# Designing a minibinder against a PepSY domain

The binder covers a surface made of a helix, the strands beside it and nearby loops, on a PepSY domain-containing protein from Hyphomicrobiaceae. Every structure here is a computer model, and every outcome comes from predicted binding rather than measurement.

Target sequence: MPDARAQAPLQVTAAQASEDETPADIIAVQIRKQGYECTNPKSAKRDPEASKPDLPVWILTCENATYRVRLVGNMADHVEKL

Starting binder, 74 residues: PMMKRLVKLMETDPKKAEEELAKFIKNNPELDEEDVEELMILQMGEVVPPKERKKMKRIMKKVIKKVFKKVKNN

Structure prediction before any mutation:
Amino acid sequence: MPDARAQAPLQVTAAQASEDETPADIIAVQIRKQGYECTNPKSAKRDPEASKPDLPVWILTCENATYRVRLVGNMADHVEKL
Amino acid sequence: PMMKRLVKLMETDPKKAEEELAKFIKNNPELDEEDVEELMILQMGEVVPPKERKKMKRIMKKVIKKVFKKVKNN
């Protein structure tokens, strides 16, 4: 079993240089809290046709499904599986 | 998560917050100021107490605008 070397590089990488976090990752976390499944979020793009100034609407593409997500404050108040 | 850390950095180390935000925007060039603001507000509810959110939102708007000018217009 590799000892300190395998754990030390992983520890530094995971903790410090951690994530190329994307908008899809951020929105996916929120909808998962609200009971929606999102496997491997791939992209999230603003839907300008459905969005209003105070009601941003996003199209979240996951491996398992695509969702239309409306964000209000710190919550998704509408999630529609497309 | 980088976005949670970014929200905290805006109070403690604004210069580093700007650097991290610039990296995020460069990695996600399709986002505009409103998009980034909405994503940060989503994360703000996780780490910022309710009584500090108004101030933090003001700080976030200023930083986002500043960074977008640097990244987009250089």
């Amino acid at each position: 079993m590799p000892d300190a070397r395998a754990q030390a590089p992983l520890q530094v990488t995971a903790a410090q240089a951690s994530e190329d976090e994307t908008p899809a990752d951020i929105i996916a976390v929120q909808i998962r809290k609200q009971g929606y499944e999102c496997t491997n979020p791939k992209s999230a793009k603003r839907d300008p046709e459905a969005s209003k100034p105070d009601l941003p609407v996003w199209i979240l593409t996951c491996e398992n499904a695509t969702y239309r997500v409306r964000l209000v404050g710190n919550m998704a108040d509408h999630v529609e599986k497309l | 998560p980088m976005m949670k850390r970014l929200v905290k950095l805006m109070e403690t180390d604004p210069k580093k917050a700007e650097e991290e935000l610039a990296k995020f925007i460069k990695n996600n060039p399709e986002l505009d100021e409103e998009d980034v603001e909405e994503l940060m507000i989503l994360q703000m509810g996780e780490v910022v107490p309710p009584k500090e959110r108004k101030k933090m939102k003001r700080i976030m708007k200023k930083v986002i605008k500043k960074v977008f000018k640097k990244v987009k217009n250089n």

Each design makes a few swaps in the incumbent, the best binder so far, and is compared with it. Swap positions always refer to the binder.

## Helix 3 and its surroundings

What follows from E to F at position 30, L to F at 39 and L to N at 42? The design ranks far worse, and cannot be reliably placed on the target. In the incumbent, binder E30 has no lasting contact, while L39 and L42 cover a greasy patch around target I26 and I27. Polar asparagine probably suits that patch poorly, though any of the swaps could contribute.

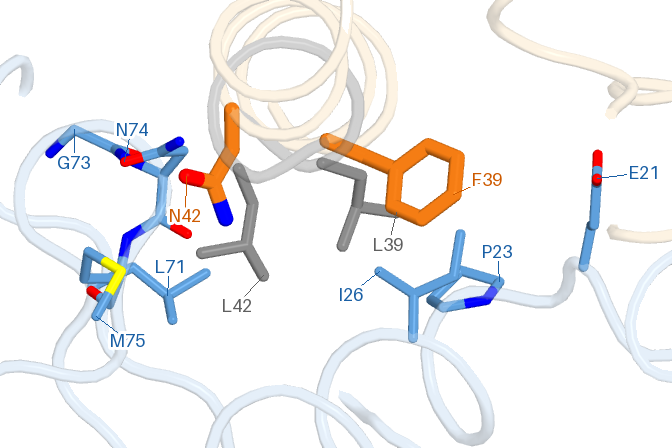
L to N at 42 and L to F at 39 near target P23, I26 and L71, with old side chains gray, new ones orange and the target blue. The close-ups each come from a single predicted structure, whose polar contacts are dashed; only those that persist from model to model count as bonds in the text.

How do M to S at position 2 and E to D at 38 fare? This design ranks better and becomes the incumbent. Binder E38 rested on target P56; the shorter D38 also meets target W58 and hydrogen-bonds to it, a plausible source of the gain. Position 2 gives up a backbone hydrogen bond to target E21.

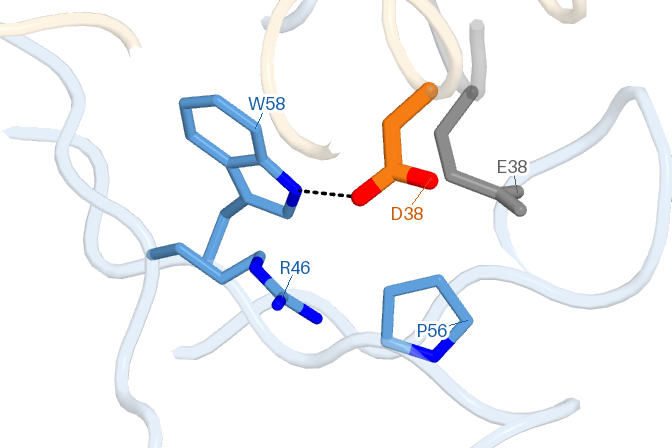
E to D at 38, with target R46, P56 and W58.

What about I to S at position 41 with E to N at 46? The pair ranks worse. Serine only grazes target G73 and N74, where isoleucine sat snugly. Binder E46 had a hydrogen bond to target Q30 and a salt bridge to K33; neutral asparagine manages only a hydrogen bond to K33. Either loss could matter.

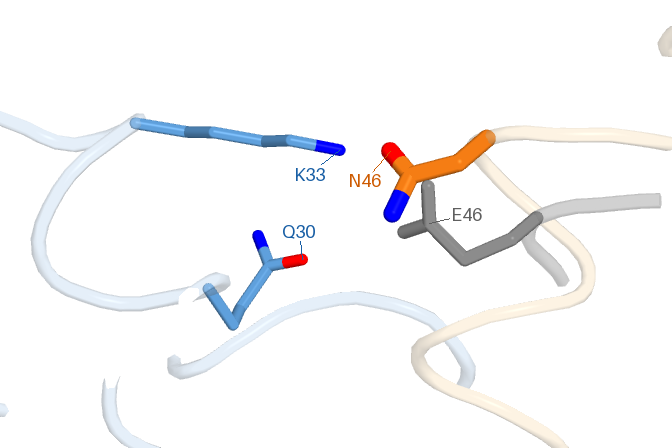
E to N at 46, with target Q30 and K33.

## Helices 1 and 3

What comes of L to A at position 6, M to L at 10 and V to I at 36? The result ranks better, and all three carry forward. None touches the target steadily, before or after. Binder P1 and K4 gain backbone hydrogen bonds to target E21, so changed packing within the binder may reposition its N terminus.

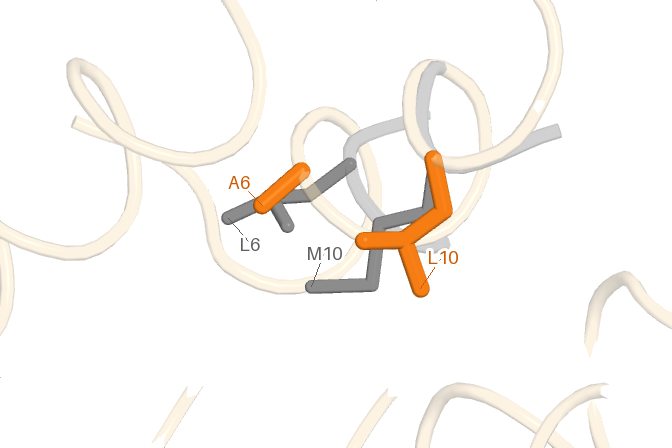
L to A at 6 and M to L at 10, with no target residue close enough to draw.

Where do E to Q at position 34, I to L at 41 and L to V at 42 lead? They give a design that ranks worse. Binder Q34 keeps the backbone hydrogen bond to target R46 and adds packing. However, L41 loosens against target G73 and N74, and V42 no longer reaches target M75. Shape seems to count alongside hydrophobicity.

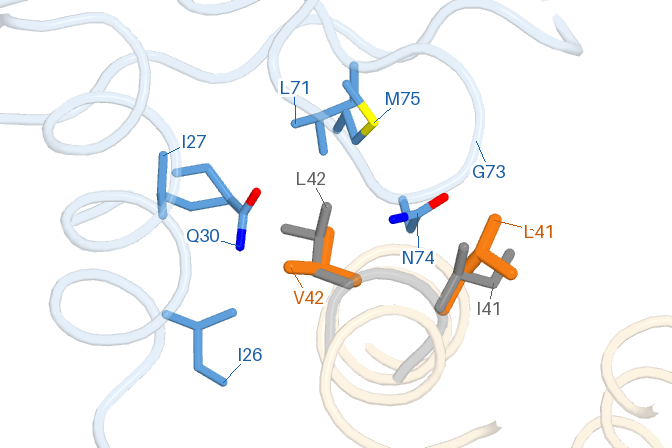
L to V at 42 and I to L at 41, with target I26, L71, G73, N74 and M75.

And D to S at position 38 with L to A at 42? This ranks worse. Serine keeps the hydrogen bond to target W58 but loses the salt bridge that binder D38 now makes with target R46. Alanine merely skims the site that leucine filled among target I26, Q30, L71, N74 and M75, probably leaving a gap.

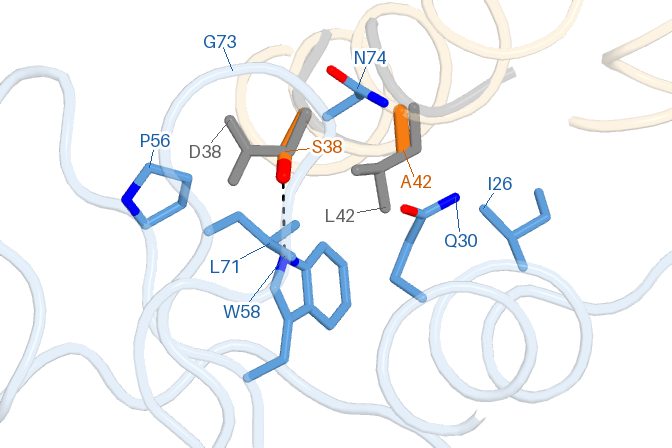
L to A at 42 and D to S at 38, with target I26, Q30, P56 and W58.

## The N terminus

What happens with P to E at position 1 and E to D at 34? The design ranks far worse. Binder P1 lay against target D20 and shared a backbone hydrogen bond with E21. Glutamate loses both, perhaps repelled by this acidic loop. Binder D34 retains the backbone bond to target R46.

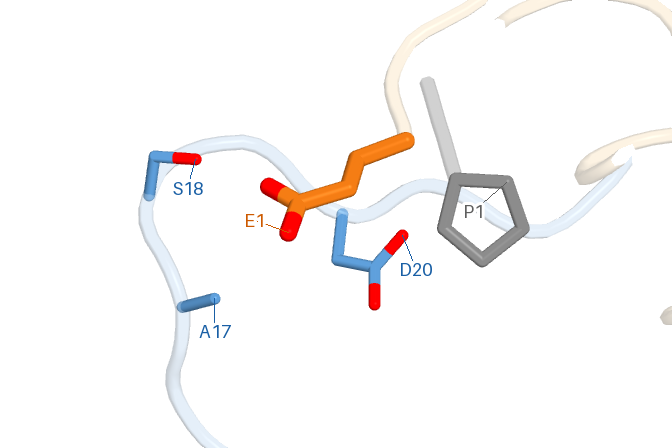
P to E at 1, with target A17, S18 and D20.

How about M to L at position 3 and I to R at 59? The pair ranks better and takes over as incumbent. Like methionine, binder L3 lies on target I26 and hydrogen-bonds to E21 through its backbone. Position 59, in helix 4, stays clear of the target. Binder S2 gains a hydrogen bond to target E21, which may help, but neither swap can be credited alone.

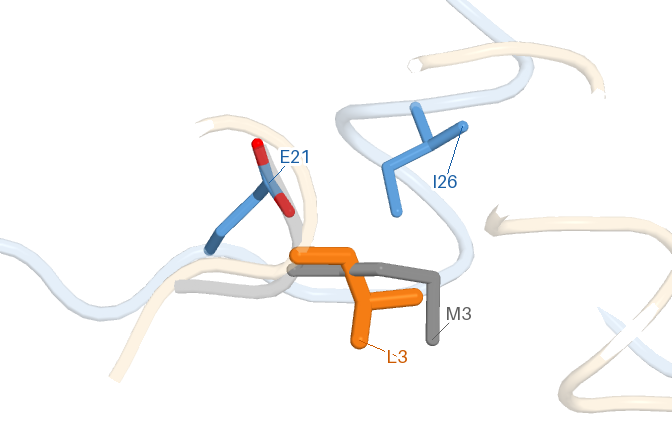
M to L at 3, with target E21 and I26.

What if S to M at position 2 and I to V at 36 restore the starting residues? The design ranks far worse. Binder M2 touches target D20 and bonds to E21 through its backbone, replacing serine's hydrogen bond and packing there. Binder P1 and Q43 lose their bonds to target E21. Position 36 remains off the interface, so any effect it has is presumably indirect.

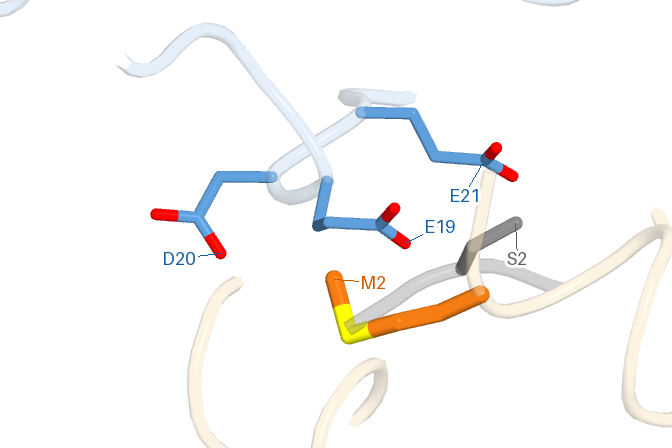
S to M at 2, with target E19, D20 and E21.

## The acidic loop and the strand face

What do S to H at position 2 and D to F at 35 bring? Together they rank far worse. Histidine hardly meets target E21, losing serine's hydrogen bond. Binder F35 lies against target R46 and W58 but cannot replace aspartate's salt bridge to R46. Both sites appear to prefer their small polar residues.

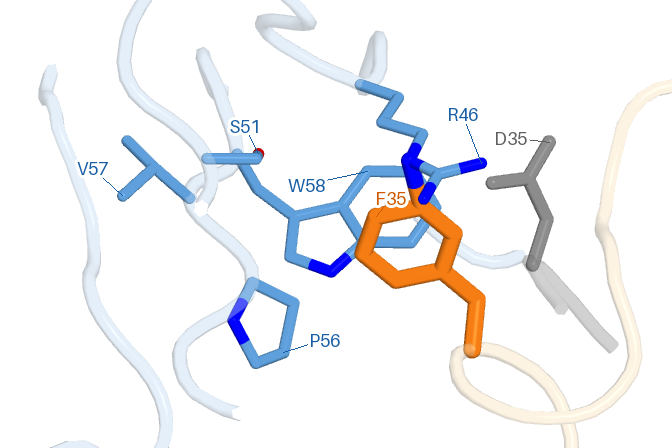
D to F at 35, with target R46, P56 and W58.

How do L to F at position 3, D to E at 38 and L to A at 39 turn out? The design ranks far worse, with no dependable binding geometry. In the incumbent, binder L3 meets target I26, D38 engages R46, P56 and W58, and L39 spans P23, I26, I27 and W58. Alanine would probably leave that last site underfilled, but the swaps cannot be separated.

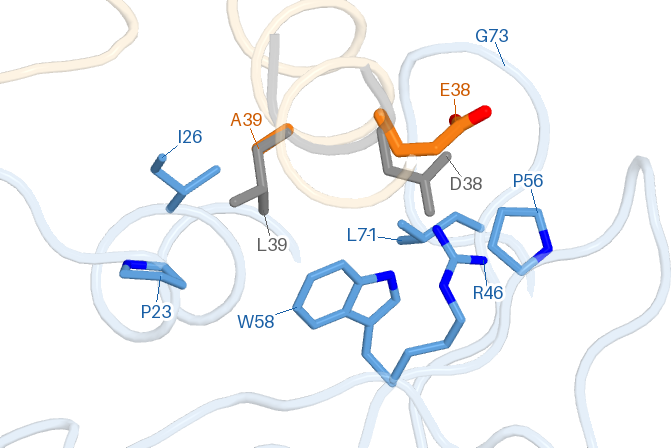
D to E at 38 and L to A at 39, laid onto the incumbent's pose, with target P23, I26, R46 and W58.

What about L to A at position 3 and R to L at 53? This one ranks worse. Alanine seems too short to cover target I26 as leucine does, and binder positions 1 to 3 lose their hydrogen bonds to target E21. Position 53, in helix 4, only brushes target N74 either way.

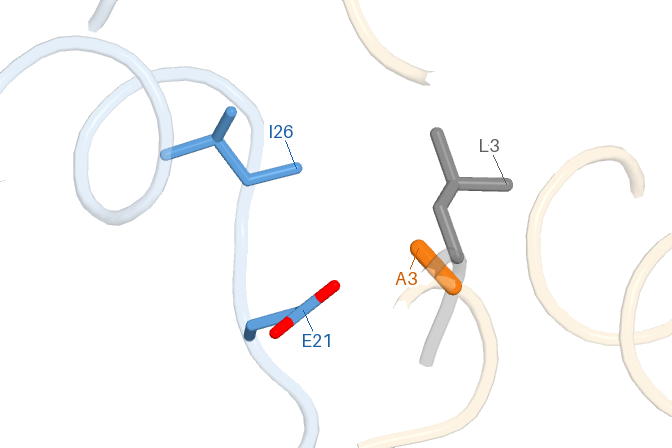
L to A at 3, with target E21 and I26.

Where do S to Y at position 2, L to P at 3 and E to S at 46 land? They rank far worse. Tyrosine drops serine's bond to target E21. Proline still touches target I26 but, lacking a backbone NH, cannot donate leucine's hydrogen bond to E21. Binder S46 loses glutamate's links to target Q30 and K33.

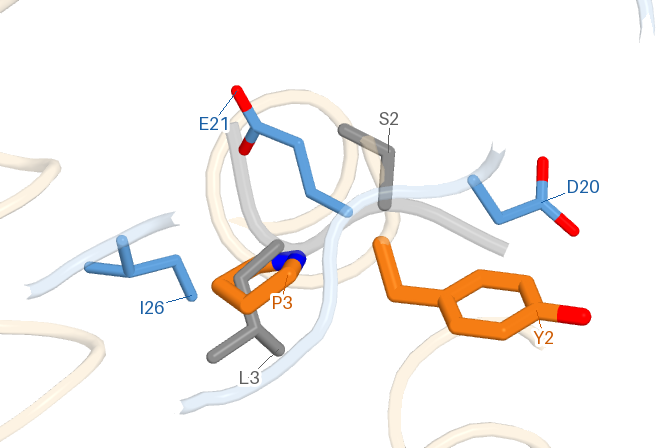
S to Y at 2 and L to P at 3, with target D20, E21 and I26.

## Around the hydrophobic patch

What results from D to E at position 35 and E to T at 46? The design ranks worse. The longer binder E35 shifts its salt bridge from target R46 to K45 and hydrogen-bonds to the R46 backbone. Binder T46 loses the bond to target Q30 and scarcely reaches K33, plausibly for want of length and charge.

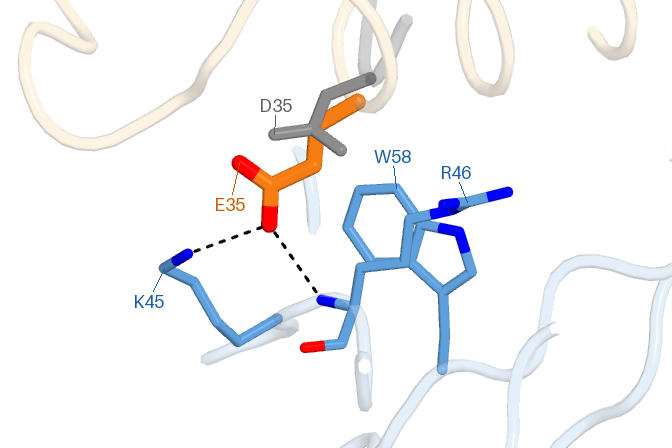
D to E at 35, with target K45, R46 and W58.

How do S to E at position 2, L to M at 3 and R to Y at 53 compare? They rank far worse. Binder M3 keeps leucine's contacts, and Y53 settles against target N74. Binder E2 still hydrogen-bonds to target E21 but, unlike serine, brings negative charge close to D20 and E21, making repulsion a likely cost.

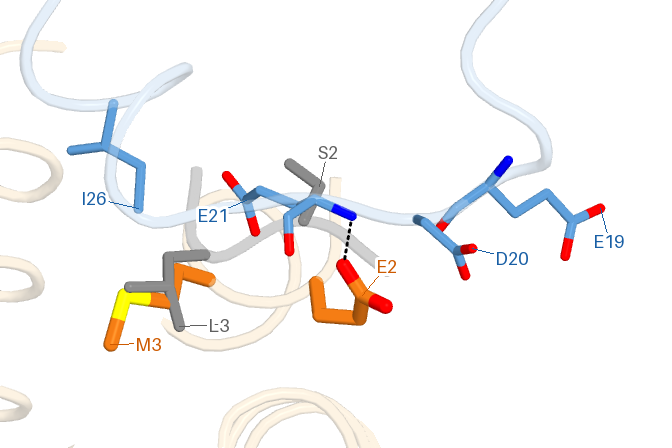
S to E at 2 and L to M at 3, with target E19, D20, E21 and I26.

And F to V at position 24 with L to F at 39? The pair ranks worse. In helix 2, valine loses phenylalanine's contact with target P23. Binder F39 touches the same residues as leucine, yet P1 and S2 lose their bonds to target E21. The larger ring may nudge the binder, or the loss at 24 may be responsible.

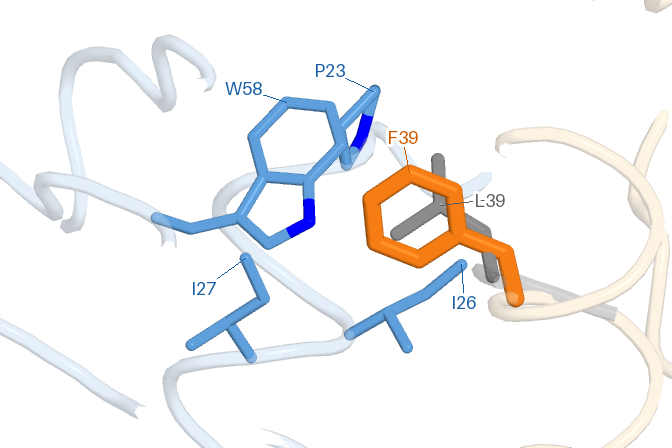
L to F at 39, with target P23, I26, I27 and W58.

What comes of K to E at position 4, E to D at 34 and R to K at 53? The design ranks far worse. Binder D34 keeps its backbone bond to target R46 but loses glutamate's packing and salt bridge. Position 4 still just grazes target E21, now with a like charge, while binder P1 and S2 lose their bonds there. Binder K53 gains a hydrogen bond to target N74, apparently too little to compensate.

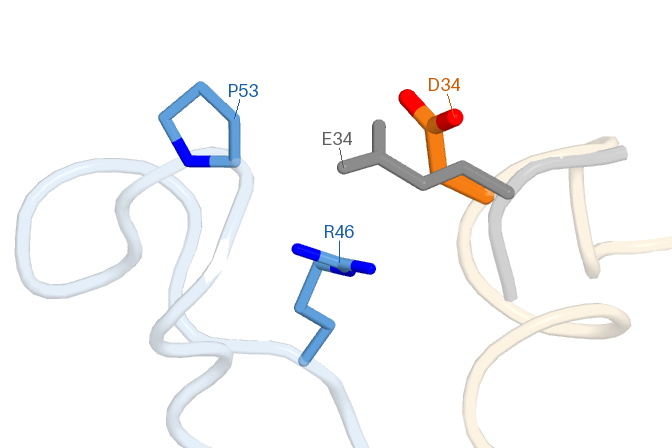
E to D at 34, with target R46 and P53.

## What this target wants

The best design combines binder S2, L3, A6, L10, I36, D38 and R59. It ranks far better than the start, with a confidently predicted interface.

Final sequence: PSLKRAVKLLETDPKKAEEELAKFIKNNPELDEEDIEDLMILQMGEVVPPKERKKMKRRMKKVIKKVFKKVKNN

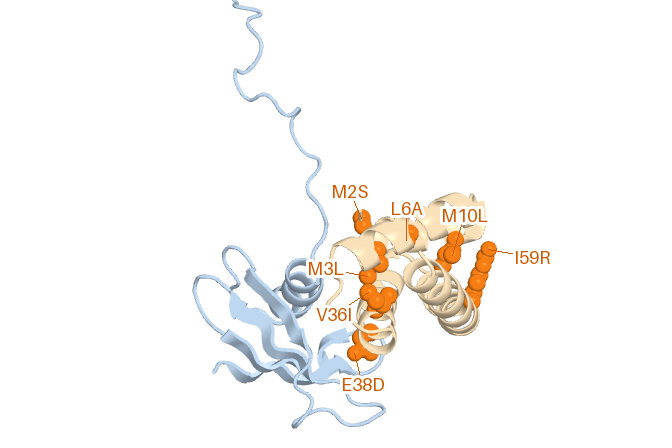
The final complex, with the target pale blue, the binder pale orange and side chains that differ from the start as orange spheres.

Because swaps came in groups, individual preferences are inferences. The predictions favor a hydrophobic center: leucines at binder positions 3, 39 and 42 around target I26, isoleucine at 41 against target G73 and N74, and phenylalanine at 24 on target P23.

At the rim, they favor acids of matching length: binder E34, D35 and D38 around target R46 and W58, and binder E46 facing target Q30 and K33. They also favor binder P1 and a small S2 hydrogen-bonding to target E21, with a backbone NH available at position 3.

By these predictions, avoid smaller or polar side chains in the center, neutral replacements for the rim acids, bulk at position 2, and negative charge near target D20 and E21.